User: What surface does this minibinder cover? The target is a polymerase beta nucleotidyltransferase domain-containing protein from Collinsella.

Target: MKYLVEDCENPSIPVNTLADAASRARAVFSDYPCVVKAVLFGSFSRGEQTDASDVDFFLGLDSTCASSDYLSLLDSLASALGRDVDVTVKLKGATDRFVYNLKTEGRLIYDRARNRDIPSNAA

Starting binder: DEEERYEEIMEIIFGIIKELMAGKPGVPYDTLERLLERLKNIRDVLEILAELIYFLEMNYDDPDSEDYQYYISKLWKIYRKLKRR

Expert: It covers the target's N-terminal stretch, a loop and helix running from Cys65 to Leu71, and a loop around Val89 to Gly93. The binder meets them with its third and fourth helices and the loop between. None of these binders has been made or tested; the structures and binding effects are all predictions. Each variant is built on and compared with the reference, meaning the best design so far.

User: Does Glu51Lys cost us anything in binding to the target?

Expert: Yes, predicted binding drops. Glu51, in the binder's third helix, hydrogen bonds to target Ser67. Lysine reverses the charge and cannot accept a hydrogen bond from the serine hydroxyl, which may be why the variant has no reliable docked position.

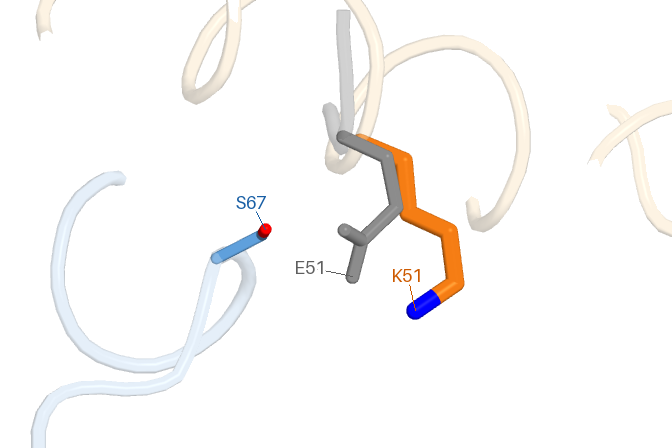
Glu51Lys beside target Ser67, with the old side chain gray, the new one orange and the target blue. In every panel, a dashed line is a polar contact in that particular model; the discussion ignores those that don't recur across predictions.

User: Does the Tyr79Phe variant bind more tightly than the reference?

Expert: No, it is predicted to bind less tightly. Tyr79, in the fourth helix, rests against target Leu71. Phenylalanine keeps the ring and drops only the hydroxyl, yet the binder's placement becomes uncertain. The hydroxyl seems to matter, though the leucine contact doesn't explain why.

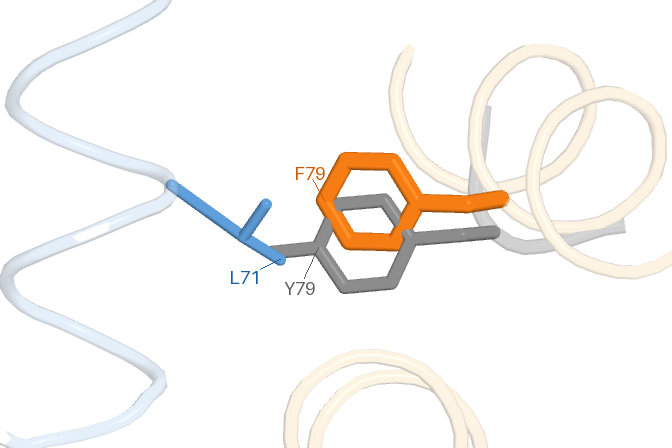
Tyr79Phe beside target Leu71.

User: Is Met58Leu something I'd regret ordering, binding-wise?

Expert: No, it improves predicted binding and becomes the reference. Met58, in the third helix, lies against target Val89, whereas leucine only grazes Val89 and Lys90. Binder Tyr54 also gains contact with target Ala66, so the shorter side chain may let the helix settle more favorably.

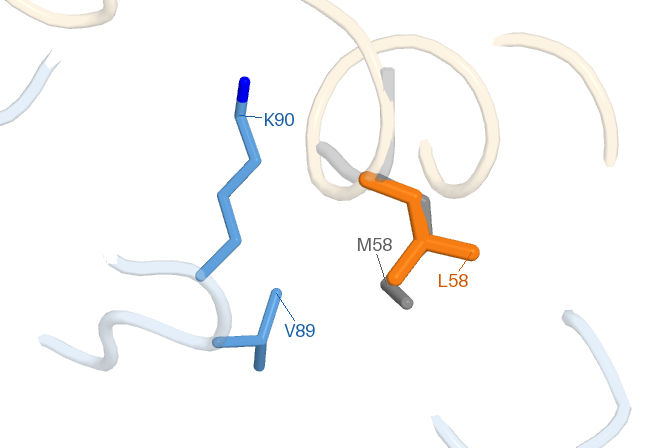
Met58Leu with target Val89 and Lys90.

User: Is there a binding cost to pairing Glu57Tyr with Leu58Ala?

Expert: Yes, a large predicted one. Glu57, in the third helix, touches target Met1 and Tyr70, hydrogen bonding to Tyr70 and to the Met1 backbone. Tyrosine replaces its carboxylate with a bulky ring, while alanine trims the neighboring leucine to a methyl group. No dependable complex emerges, and either substitution could be responsible.

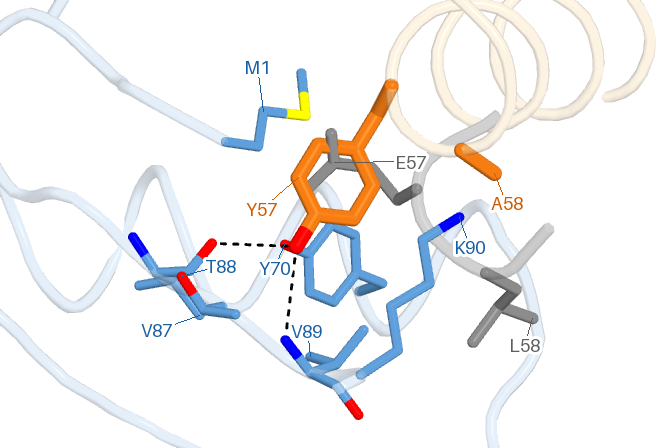
Glu57Tyr and Leu58Ala with target Met1, Tyr70 and Val87 through Lys90.

User: Does Tyr54Arg give a tighter hold than the reference has?

Expert: No, the modelled hold is far weaker. From the third helix, Tyr54 nestles among target Leu61, Cys65, Ala66, Ser67 and Tyr70. That largely nonpolar patch probably suits a broad ring better than a flexible, charged arginine, and the variant finds no convincing fit.

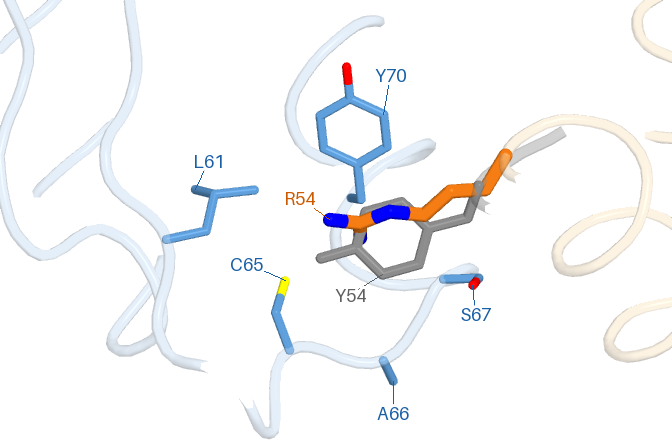
Tyr54Arg with target Leu61, Cys65, Ala66, Ser67 and Tyr70.

User: Would I regret ordering Asp62Gly?

Expert: No, predicted binding improves greatly, making this the new reference. Asp62, in the binder's connecting loop, has no consistent partner, but glycine forms a backbone-to-backbone hydrogen bond with target Lys92. Binder Asp61 now leans against that lysine and adds a salt bridge to target Lys90, while the backbone hydrogen bond to Lys90 passes from binder Tyr60 to Asn59. Glycine allows backbone angles that other residues resist, which plausibly lets the two loops fit together.

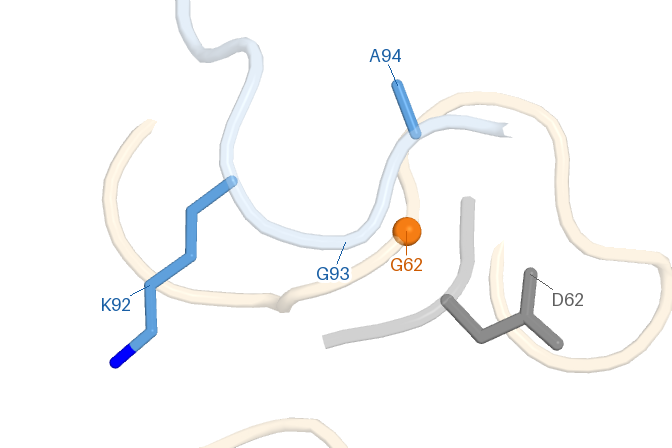
Asp62Gly with target Lys92, Gly93 and Ala94.

User: Do Ala50Glu and Arg84His together cost us any binding?

Expert: No, the pair gains predicted binding, and both carry forward. Ala50, in the third helix, only brushes target Ser67 and Leu71; the longer glutamate sits against both and reaches Ser68. Near the binder's C-terminus, histidine gives up Arg84's salt bridge to target Asp7 and finds no stable replacement. Binder Asp64 gains contact with target Ala94, and binder Arg80 loses its bridge to target Glu6. Fuller contact at position 50 could explain the gain, but neither substitution is seen alone.

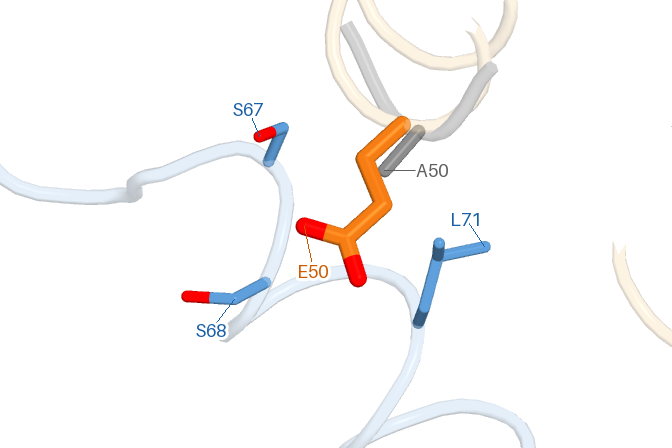
Ala50Glu with target Ser67, Ser68 and Leu71.

User: Does the Ile53Tyr variant bind more tightly than this reference?

Expert: No, far less tightly, by prediction. Ile53, in the third helix, makes only glancing contact with target Leu71. With tyrosine the binder cannot be placed reliably, perhaps because the ring needs more room than is available. Light contact need not mean there is a cavity to fill.

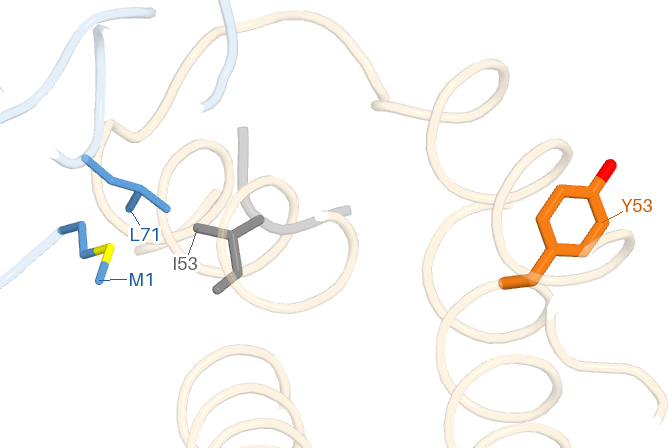
Ile53Tyr laid onto the earlier design's pose, with target Met1 and Leu71.

User: Is Glu57Arg with Asn59Asp an order I'd regret?

Expert: Probably; computed binding gets much worse. In the third helix, Glu57 touches and hydrogen bonds to target Tyr70, and Asn59 bonds through its backbone to target Lys90. The variant has no trustworthy binding arrangement. Arginine reverses the charge at 57 and may disrupt the tyrosine bond, but its effect cannot be separated from that of the new charge at 59.

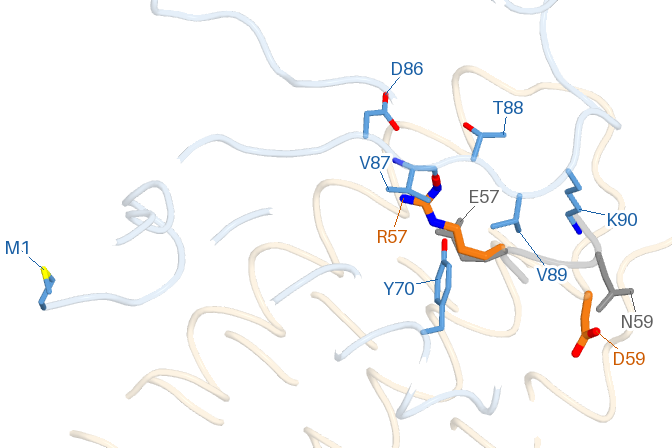
Glu57Arg and Asn59Asp with target Met1, Tyr70 and Asp86 through Lys90.

User: Do we give up any binding with Tyr54Ile?

Expert: Yes, a great deal is predicted to go. Isoleucine is hydrophobic, but short and branched, and probably cannot span the patch that binder Tyr54 covers between target Leu61 and Tyr70. As with arginine, the docking is unresolved, suggesting that tyrosine's shape, and possibly its hydroxyl, matters beyond simple greasiness.

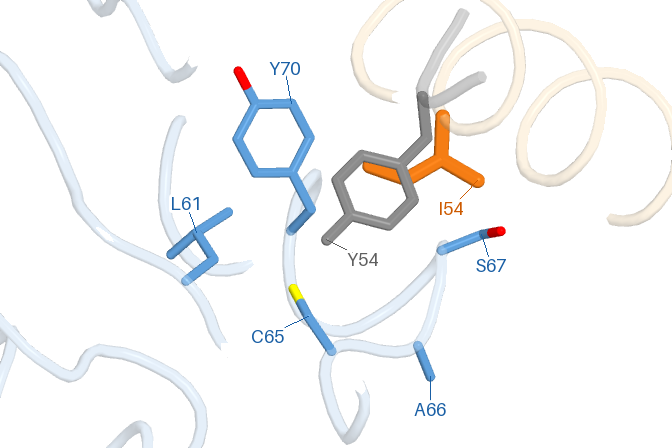
Tyr54Ile with target Leu61, Cys65, Ala66, Ser67 and Tyr70.

User: Is binding tighter with Pro63Tyr than in the reference?

Expert: No, it is expected to be looser. Pro63, in the connecting loop, lies against target Thr88 and Ala94. Tyrosine instead makes a backbone-to-backbone hydrogen bond with target Gly93. Binder Gly62 loses its bond to target Lys92, and binder Asp64 leaves target Ala94. The backbone bond to target Lys90 shifts from binder Asn59 to Leu58, and binder His84 gains a hydrogen bond to target Asp75. Proline's rigidity may hold the loop in a shape worth more than the new bonds.

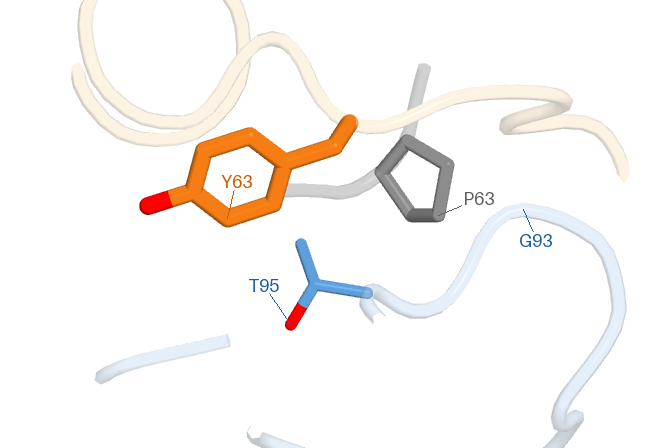
Pro63Tyr with target Gly93 and Thr95, the old binder laid onto the new pose.

User: Would I be sorry to order Lys83Phe?

Expert: Probably; predicted binding falls sharply. Lys83, late in the fourth helix, has no lasting contact with the target, yet phenylalanine leaves the binder without a clear seat. The contacts don't explain this, though a positive charge may suit the nearby acidic target residues better than a nonpolar ring does.

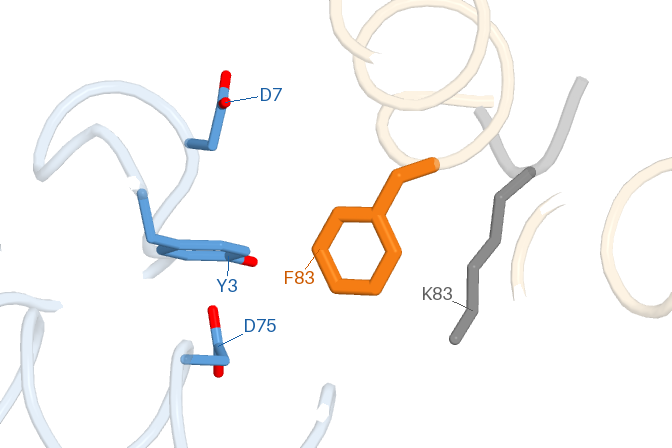
Lys83Phe with target Tyr3, Asp7 and Asp75.

User: Does Asp61Pro cost us anything in binding?

Expert: Yes, the modelled loss is large. Asp61, in the connecting loop, forms salt bridges with target Lys90 and Lys92, while uncharged proline merely skims them. Binder Asp64 and Trp76 also lose contact with target Ala94 and Leu71, respectively, although binder Arg80 regains its bridge to target Glu6. Lost charge pairing is a likely cause, perhaps along with proline's constraint on the backbone.

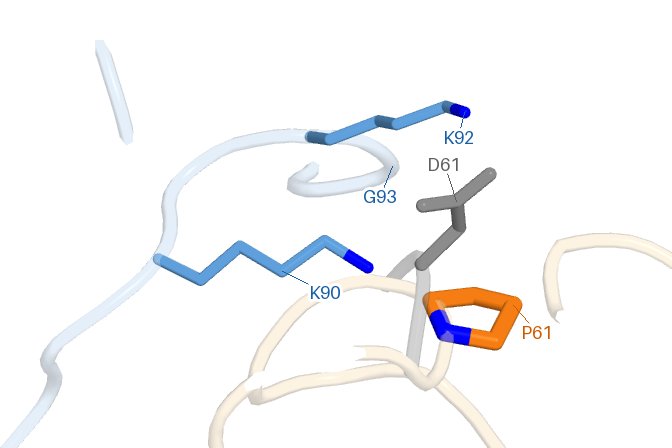
Asp61Pro with target Lys90, Lys92 and Gly93.

User: Does the Glu50Phe variant grip the target more tightly than the reference?

Expert: No, its predicted grip is much weaker. Like glutamate, phenylalanine meets target Ser67 and Leu71, but it trades Ser68 for Met1. Binder Ile53, Arg80 and His84 gain contacts with target Met1, Glu6 and Asp7, respectively, yet binder Trp76 and Tyr79 both come away from target Leu71. The ring may be nudging the fourth helix off that leucine.

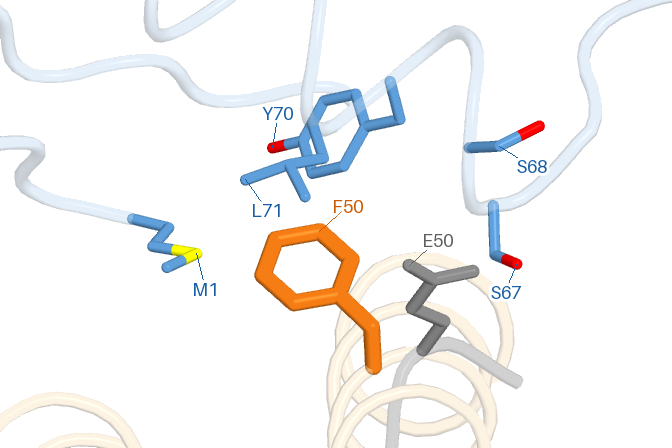
Glu50Phe with target Met1, Ser67, Ser68, Tyr70 and Leu71.

User: Would I regret ordering Gly15Ser together with Lys81Arg?

Expert: Probably; binding is predicted to be far worse. Neither position 15, in the first helix, nor 81, in the fourth, holds a contact with the target before or after. Even so, binder Asp61 loses its hold on target Lys90 and Lys92, while binder Arg80 regains the bridge to target Glu6. The effect appears indirect, and the contacts don't reveal which substitution causes it.

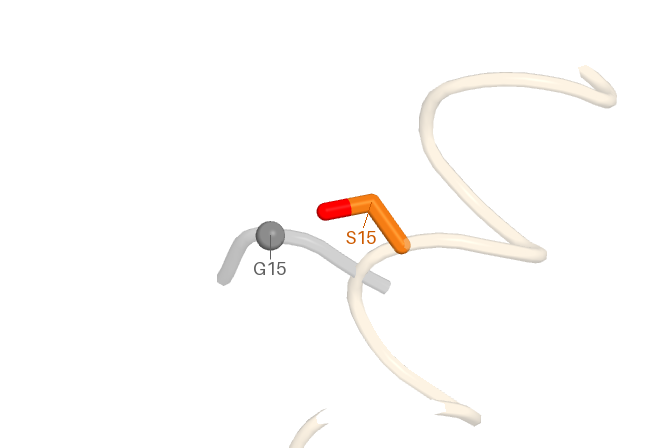
Gly15Ser, with no target residue close enough to be drawn.

User: Is there any binding cost to Glu50Trp?

Expert: Yes, a heavy one in the prediction. Binder Glu50 fits against target Ser67, Ser68 and Leu71, whereas tryptophan yields no credible docking. Since alanine and glutamate are both accommodated and phenylalanine also fares badly, large rings probably crowd this part of the target helix.

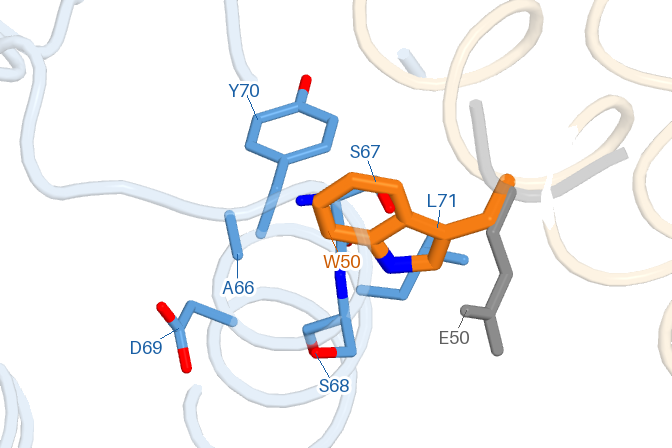
Glu50Trp laid onto the earlier design's pose, with target Ala66 through Leu71.

User: Which design comes out best overall?

Expert: The one carrying Ala50Glu, Met58Leu, Asp62Gly and Arg84His. It is predicted to bind far better than the starting design, and its interface is modelled with confidence.

Final binder: DEEERYEEIMEIIFGIIKELMAGKPGVPYDTLERLLERLKNIRDVLEILEELIYFLELNYDGPDSEDYQYYISKLWKIYRKLKHR

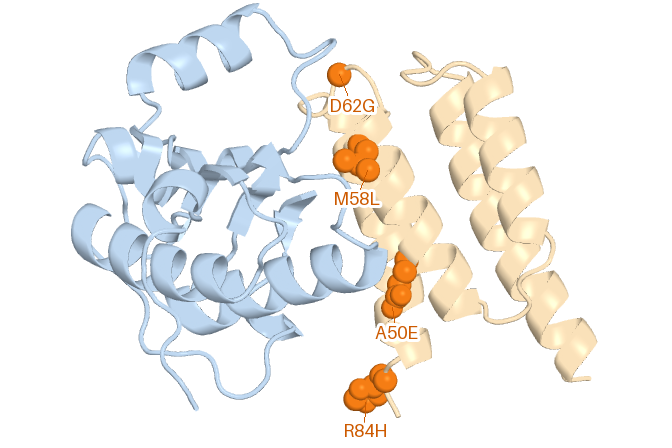
The whole final complex, with the target pale blue, the binder pale orange and the side chains that differ from the start as orange spheres.

User: So what does this target want from a binder?

Expert: On the binder's third helix, the predictions favor tyrosine at 54, spread across target Leu61, Cys65 to Ser67, and Tyr70. Glutamates surround it: Glu50 lies along the target helix, Glu51 hydrogen bonds to target Ser67, and Glu57 to target Tyr70. The case for Glu57, and for Glu50 over alanine, rests on paired substitutions. Leucine is preferred to methionine at 58.

In the connecting loop, they favor aspartate at 61 to pair with target Lys90 and Lys92, glycine at 62 for backbone bonding, and proline at 63 against target Thr88 and Ala94. Binder Asp64 extends this contact to target Thr95 and Phe98. On the fourth helix, Trp76 and Tyr79 cover target Leu71, with tyrosine preferred to phenylalanine at 79, while Trp76 and Arg80 make polar contacts with target Asp7.

The predictions argue against aromatic rings at binder positions 50, 53, 63 and 83, lysine at 51, arginine or isoleucine at 54, and proline at 61. They also counsel care away from the interface, where substitutions can still loosen the loop's modelled hold on the target's lysines.